User: The target is a DUF4399 domain-containing protein from Nitrospirota.

Target sequence: MHVMGRIGFMGLGIALSGALAGAPVFAEDKSADKPPIEDGSKIMITSPKDGEEVDDSFELKYELTKGSQATHAHVYVDGQYQKGFSGELKGLSKGDHRITVKGATKDHDLVTAAHTITVEVE

Starting minibinder: GIEGYEIYAEDGKLIIYVYYDGKKYEFKISKEDYEGDNYEDVKTLPDGTQLVLFLFYDSDKNVAKFKVINANNPYQAEPVSNSELLKKFIKIFQ

Co-folded model of the target and the binder:
Amino acid sequence: MHVMGRIGFMGLGIALSGALAGAPVFAEDKSADKPPIEDGSKIMITSPKDGEEVDDSFELKYELTKGSQATHAHVYVDGQYQKGFSGELKGLSKGDHRITVKGATKDHDLVTAAHTITVEVE
Amino acid sequence: GIEGYEIYAEDGKLIIYVYYDGKKYEFKISKEDYEGDNYEDVKTLPDGTQLVLFLFYDSDKNVAKFKVINANNPYQAEPVSNSELLKKFIKIFQ
């Protein structure tokens, strides 16, 4: 059995499957709630503008001014996390939608930098 | 909210159970699903809650980590120490 430090999860799972298949390794107690980190970052959605009429597919542009810890952002539509966001929001139903961009650290902890707009999907 | 985790490895797969509001939910990550230093998956629960799993690499500590968030509530409980889970996880792979 090997341990690959960086991406070794996949490389080592085979070696452990028979020994640990029916036994959980451990459970961790619920941690205390963690408020967003105040790191000096800022987020501004630059397109669309707040209240803009858009198609059901459109490009979302924002600027992250990095503070001490933020490295990227998370994107939400109507409170729903947008997995794999790469610059475009798609498939939104007709009507108003809230778009929120929140700053995040390399460990995916939230920072206080955030910006929310509403768009009207035609 | 999020109450805890169980993690184990099986036959080339990483399995993470998340306890949320008294129920257990499974994330299963196979070799075919994982293609790099970063992986994400989203599970939408019957009540509309989104649990988001991040599996990523911390280059400063030279270790893989995971994190689960409730996308609908940024103040939901998170693991106190992902490094504690990873220490135990790495020990099993050694």
């Amino acid at each position: 059995m090997h341990v690959m430090g960086r991406i070794g999860f996949m490389g080592l799972g085979i070696a452990l499957s028979g020994a640990l298949a029916g036994a959980p390794v451990f459970a961790e107690d619920k941690s205390a709630d963690k408020p967003p980190i105040e790191d000096g970052s800022k987020i501004m959605i630059t397109s669309p503008k707040d209240g803009e009429e858009v198609d059901d597919s459109f490009e979302l542009k924002y600027e992250l001014t990095k503070g001490s810890q933020a490295t990227h952002a998370h994107v939400y539509v109507d409170g729903q996390y947008q997995k794999g966001f790469s610059g475009e929001l798609k498939g939104l139903s007709k009507g108003d939608h809230r778009i929120t961009v929140k700053g995040a650290t390399k460990d995916h902890d939230l920072v206080t930098a955030a910006h929310t707009i509403t768009v009207e999907v035609e | 909210g999020i109450e805890g985790y169980e993690i184990y490895a099986e036959d080339g797969k990483l399995i993470i159970y998340v306890y949320y509001d008294g129920k257990k939910y499974e994330f299963k990550i196979s070799k075919e699903d994982y293609e790099g230093d970063n992986y994400e998956d989203v599970k939408t629960l019957p009540d509309g809650t989104q649990l988001v799993l991040f599996l990523f690499y911390d280059s400063d500590k030279n270790v893989a980590k995971f994190k689960v968030i409730n996308a609908n509530n940024p103040y939901q409980a998170e693991p106190v120490s992902n490094s504690e889970l990873l220490k135990k996880f790495i020990k099993i792979f050694q």

All structures and binding effects here are computed, not measured.

What happens with leucine in place of the binder's Phe89?

Advisor: The predicted effect is neutral, so the starting design remains the running best. Phe89, on the binder's helix, rests against target Phe9. Leucine finds no lasting partner, the binder shifts, and its Ala77 leaves target Lys30. Those contacts appear dispensable.

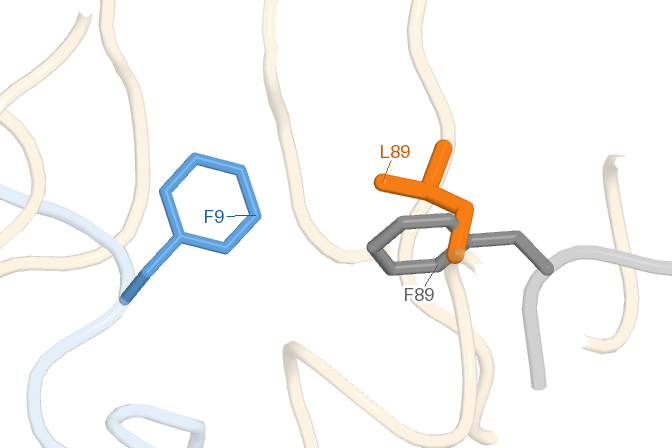
Leucine in place of Phe89 near target Phe9, with the old side chain gray, the new one orange and the target blue. Here and below, any dashes link polar atoms that lie close in one sampled model; the description keeps to bonds found in a majority of the models.

User: What about asparagine in place of Leu86, on the same helix?

Advisor: This swap is predicted to stabilize the complex and joins the running best. Neither residue has a steady contact with the target. The binder repositions, parting its Pro74 from target Leu110 and its Ala77 from target Lys30, but those losses do not explain the gain.

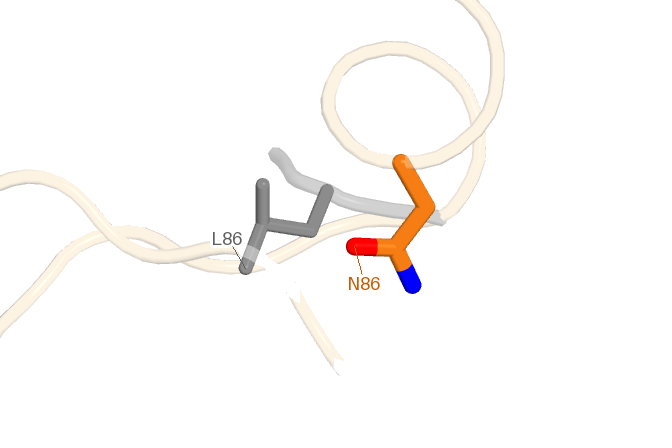
Asparagine in place of Leu86, with the old binder laid onto the new pose.

User: And phenylalanine in place of Tyr20, on the binder's second strand?

Advisor: The predicted effect is positive, and the swap is kept. It removes only a hydroxyl group, and neither ring engages the target. The benefit may arise within the binder's own fold.

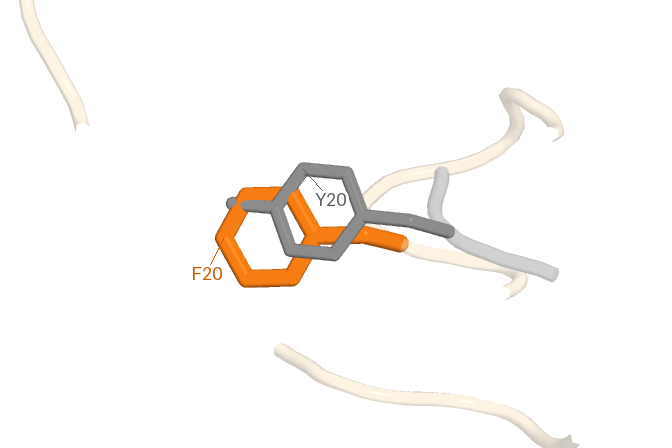
Phenylalanine in place of the binder's Tyr20.

User: How does arginine in place of the loop residue Pro79 fare?

Advisor: It is predicted to weaken binding greatly and is dropped. Proline only grazes target Asp107 and Asp109, whereas arginine forms a salt bridge with Asp109. However, the binder shifts, and despite some new contacts, its Tyr75 and Gln76 let go of target Lys34, with Gln76 also leaving Leu110. Proline's rigidity may keep this loop in a useful shape.

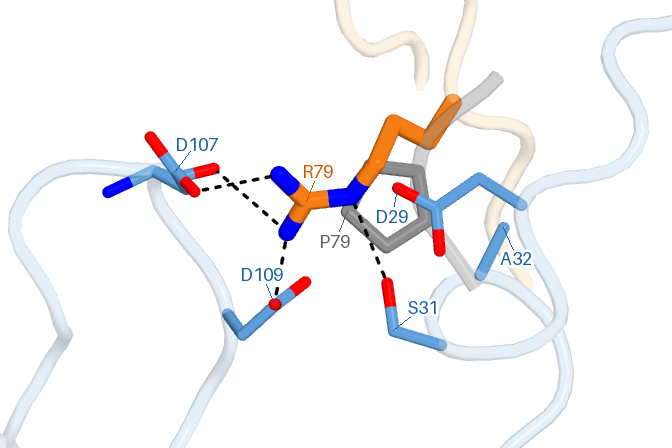
Arginine in place of Pro79, with target residues including Asp107 and Asp109.

User: What does aspartate in place of Gln76 do in that loop?

Advisor: The predicted effect is strongly negative, so glutamine stays. Gln76 forms a backbone hydrogen bond with target Lys34 and lies against Leu110, and aspartate keeps neither contact. A shorter, charged side chain is probably a poor neighbor for that hydrophobic leucine.

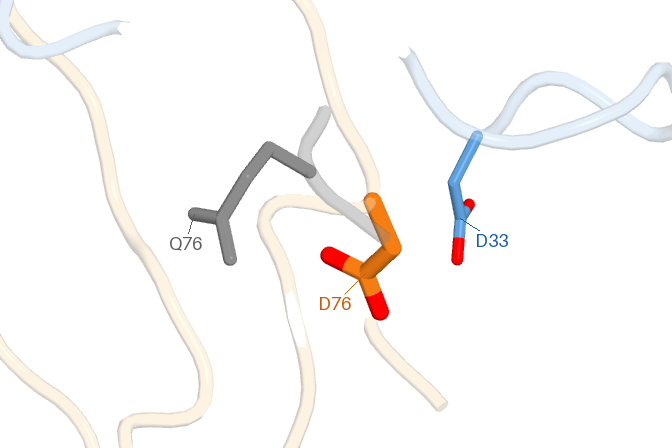
Aspartate in place of Gln76 near target Asp33, with the old binder laid onto the new pose.

User: Suppose the binder has leucine in place of Phe56, on its fifth strand.

Advisor: That is predicted to destabilize the complex severely, and the running best stands. Leucine still touches target Asp107 and His108, as phenylalanine does, but the binder moves and its Asp58 and Asp60 lose their salt bridges with target Lys106. The broad, flat ring may set the spacing those charges need.

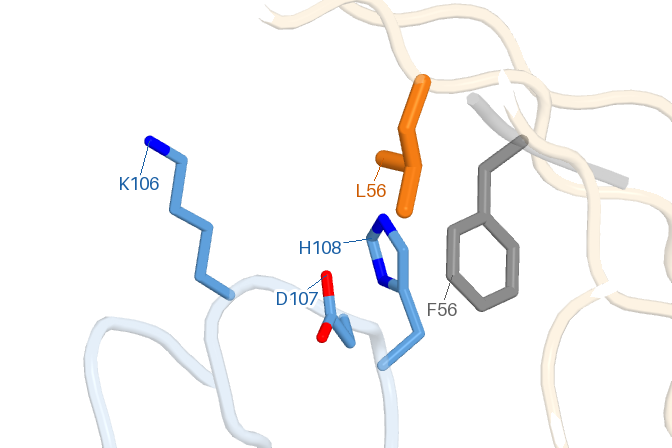
Leucine in place of Phe56 beside target Lys106, Asp107 and His108.

User: What comes of phenylalanine in place of Val52 together with arginine in place of Tyr75?

Advisor: The pair is predicted to weaken binding sharply, and neither swap is kept. In the running best, Val52 on the fifth strand meets target Tyr81, while the loop residue Tyr75 lies along target Asp33, Lys34 and Pro35. The variant cannot be placed reliably on the target. Crowding at Tyr81 or loss of the loop's aromatic packing could be responsible, but this trial cannot separate them.

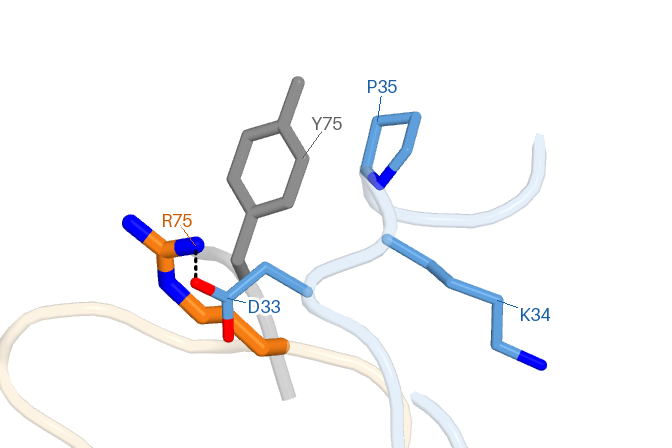
Arginine in place of Tyr75, with target Asp33, Lys34 and Pro35.

User: How about histidine in place of the loop residue Glu78?

Advisor: The predicted effect is negative, so glutamate remains. Glu78 sits against target Lys34 and forms a salt bridge with it, while histidine merely brushes Asp29. The binder shifts, and its Tyr75 trades packing against target Asp33 and Lys34 for a backbone hydrogen bond. A mostly neutral histidine probably cannot replace the attraction to lysine.

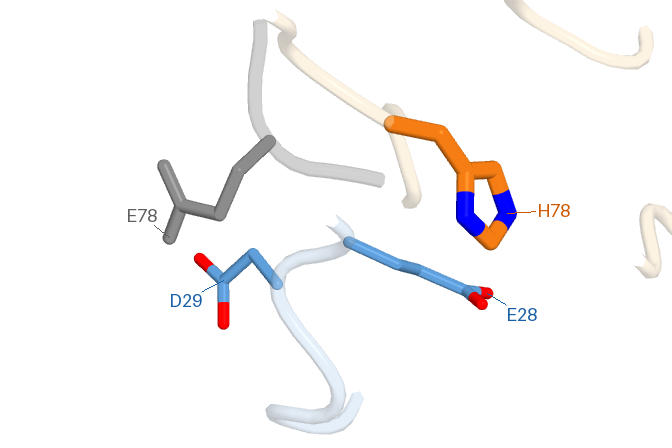
Histidine in place of Glu78 near target Glu28 and Asp29, with the old binder laid onto the new pose.

User: And leucine in place of Asp60, in the loop after the fifth strand?

Advisor: This is predicted to destabilize the complex greatly and is set aside. Aspartate forms a salt bridge with target Lys106, whereas leucine makes no stable contact. Binder Asp58 also moves away from the like charge of target Asp107, but any relief seems too small to offset losing a negative charge near the lysine.

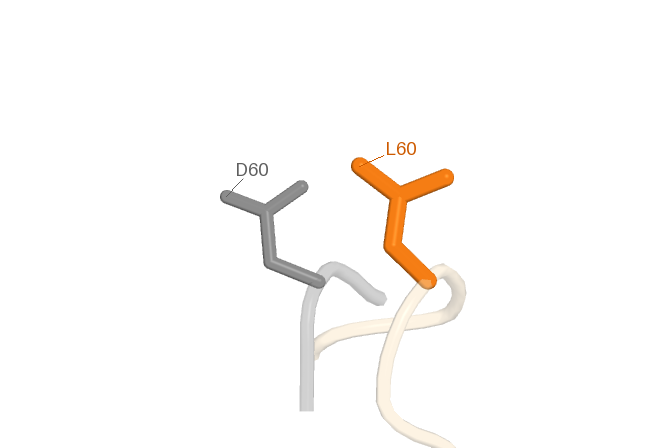
Leucine in place of Asp60, with the old binder laid onto the new pose.

User: What if a trial combines leucine in place of Tyr5, methionine in place of Gln50 and asparagine in place of Asp58?

Advisor: Their predicted effect is strongly negative, leaving the running best unchanged. Tyr5, on the first strand, touches target Ala27 and pairs with its backbone. On the fifth strand, Gln50 hydrogen-bonds to target Gln80 and the backbone of Tyr81, and Asp58 forms a salt bridge with target Lys106. Methionine lacks glutamine's amide and asparagine lacks aspartate's charge, but the variant's position is uncertain and no single swap can be blamed.

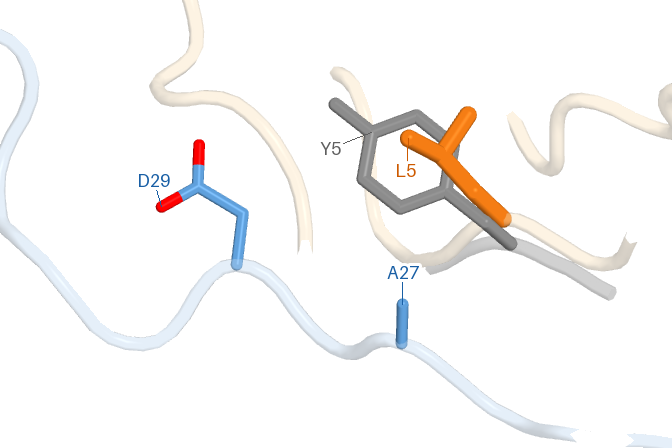
Leucine in place of Tyr5 near target Ala27 and Asp29, with the variant laid onto the earlier pose.

User: What about isoleucine in place of Val42 with glutamate in place of Lys88?

Advisor: Together they are predicted to strengthen binding, and both enter the running best. On the fourth strand, valine touches target Tyr81, and the larger isoleucine reaches Lys83 as well. On the helix, glutamate settles against target Val25, which lysine only skims. As the binder shifts, its Tyr5 and Ile7 gain backbone hydrogen bonds with target Glu28 and Phe26, though its Asn38 loses a bond to target His108. Better strand pairing may contribute, but neither swap can be credited alone.

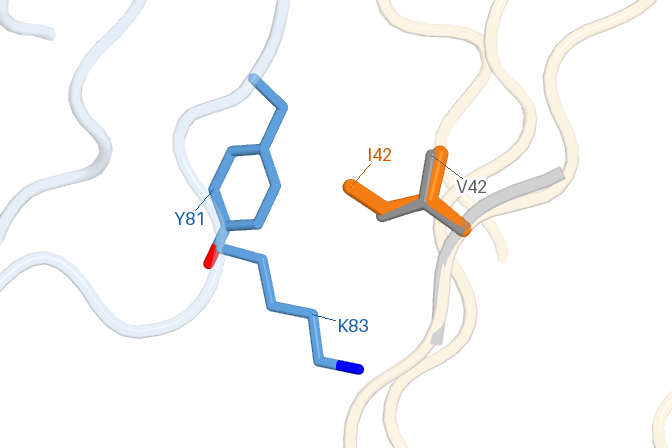
Isoleucine in place of Val42 beside target Tyr81 and Lys83, with the old binder laid onto the new pose.

User: How does the binder do with valine in place of Ile2, phenylalanine in place of Glu6 and asparagine in place of Asp58?

Advisor: The set is predicted to weaken binding severely and is discarded. Beforehand, Ile2 near the chain's start leans on target Lys30, Glu6 on the first strand has only glancing contacts, and Asp58 pairs with target Lys106. No dependable arrangement emerges for the variant. Both trials that neutralize Asp58 fare badly, which suggests its charge matters, although neither isolates it.

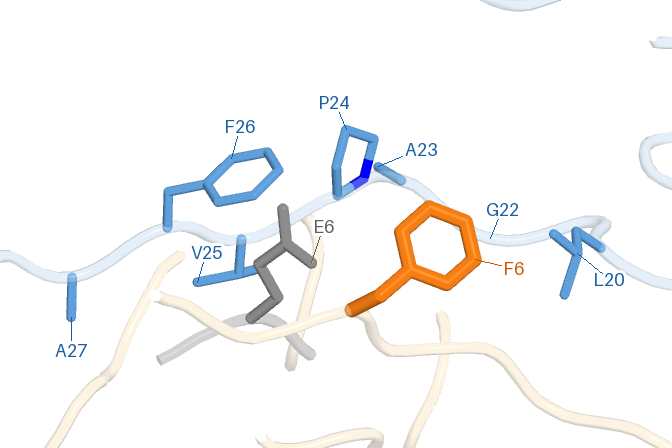
Phenylalanine in place of Glu6, with target residues including Val25, Phe26 and Ala27.

User: And valine in place of Lys43, glutamate in place of Asp60 and glutamate in place of Lys61?

Advisor: This combination is predicted to stabilize the complex and becomes the running best. Position 43, on the fourth strand, has no steady target contact before or after. In the loop, Asp60's salt bridge disappears, and Glu60 and Glu61 only brush target Lys106, where Lys61 had no lasting contact. Elsewhere, binder Glu84 gains contact with target Val25. A more negative loop may attract Lys106 without a fixed bridge, which would also fit the leucine result at position 60, but the individual contributions are unresolved.

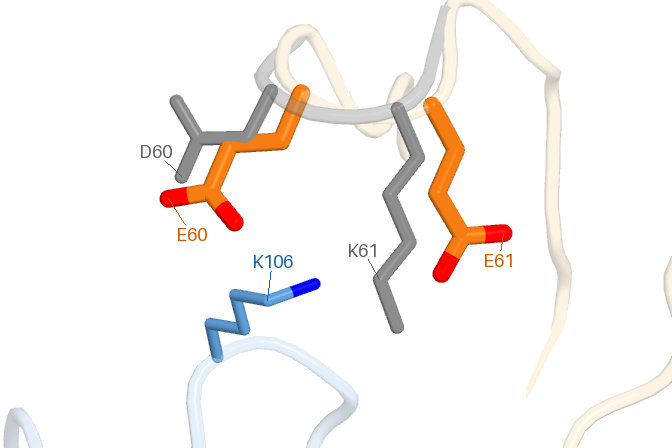
Glutamates in place of Asp60 and Lys61, with target Lys106.

User: What does tyrosine in place of Glu40 do on the fourth strand?

Advisor: Its predicted effect is strongly negative, so Glu40 stays. Glutamate nestles against target Tyr81 and Lys83 and hydrogen-bonds to Tyr81 and the backbone of Gly84. The variant has no trustworthy placement, so its contacts are unknown. A bulky, neutral ring probably cannot reproduce that polar fit.

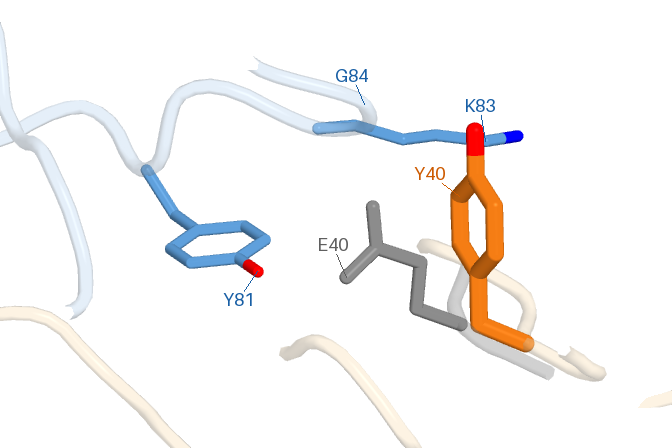
Tyrosine in place of Glu40 near target Tyr81, Lys83 and Gly84, with the variant laid onto the earlier pose.

User: What about asparagine in place of Gln76?

Advisor: It is predicted to weaken binding and is not kept. In the running best, Gln76 touches target Lys34, Asp109 and Leu110 and bonds to the backbones of Lys34 and Leu110. Asparagine keeps those bonds and adds others to Asp33 and Pro35, but the binder's first strand loses backbone bonds to target Val25, Glu28 and Lys30. The shorter amide may rearrange the target's loop at the expense of strand pairing.

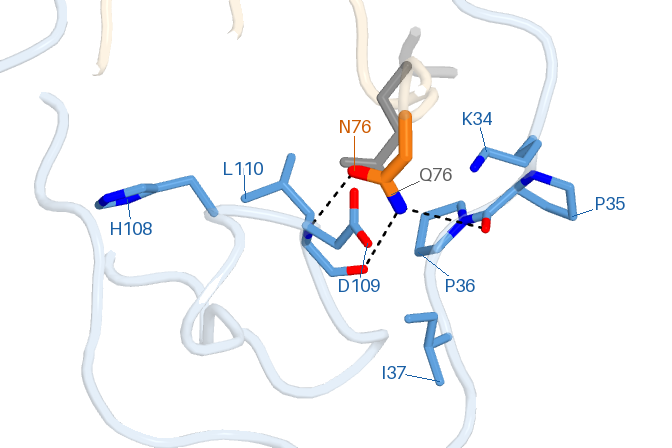
Asparagine in place of Gln76, with target residues including Lys34, Pro35, Asp109 and Leu110.

User: And arginine in place of Gln76?

Advisor: Arginine is predicted to destabilize the complex greatly, so glutamine is retained. It keeps the backbone bond to target Lys34 and reaches Pro35 and Ile37, but gives up Leu110. The binder shifts, and its first strand loses backbone bonds to target Glu28 and Lys30. Taken with aspartate and asparagine, this suggests that the site suits both glutamine's length and its neutral amide.

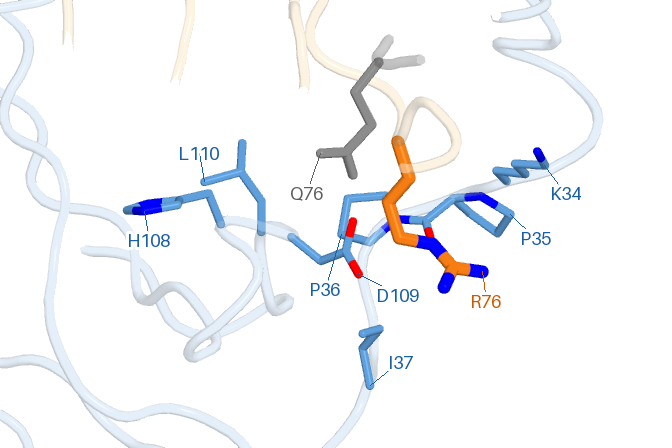
Arginine in place of Gln76, with target residues including Lys34, Pro35, Ile37 and Leu110.

User: Which design comes out best overall?

Advisor: It carries Phe20, Ile42, Val43, Glu60, Glu61, Asn86 and Glu88, which together are predicted to strengthen binding greatly over the start, with a confidently modelled interface.

Final sequence: GIEGYEIYAEDGKLIIYVYFDGKKYEFKISKEDYEGDNYEDIVTLPDGTQLVLFLFYDSEENVAKFKVINANNPYQAEPVSNSELNKEFIKIFQ

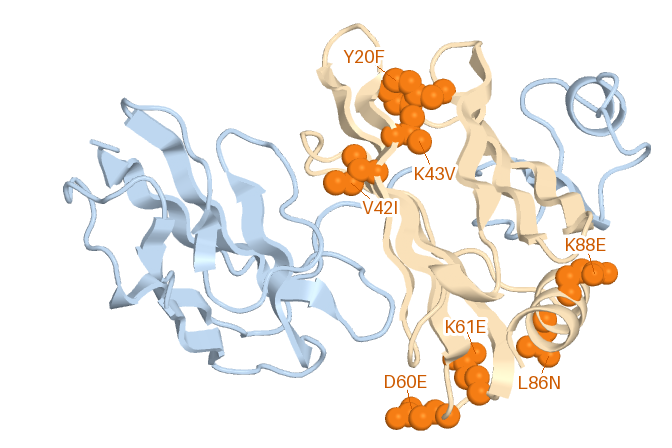
The final complex, with the target pale blue, the binder pale orange and side chains that differ from the start as orange spheres.

User: What does this target want from a binder?

Advisor: Around target Tyr81, the predictions favor hydrogen-bonding side chains at binder Glu40 and Gln50, alongside branched hydrophobic ones at 42 and 52. Near target His108 they favor an aromatic ring at 56, next to the untested Phe54. Acidic residues at 58, 60 and 61 appear to suit target Lys106, while binder Lys65 and Lys67, also untested, pair with target Asp107 and Asp109.

Along target Lys34 and Leu110, the favored binder loop keeps aromatic Tyr75, neutral Gln76, acidic Glu78 and rigid Pro79. The binder's first strand adds backbone pairing with the target between Val25 and Lys30.

The predictions argue against a bulky ring at 40, leucine at 56 or 60, and changing the length or charge of Gln76. They also disfavor gaining a local salt bridge or hydrogen bond at the cost of backbone pairing elsewhere.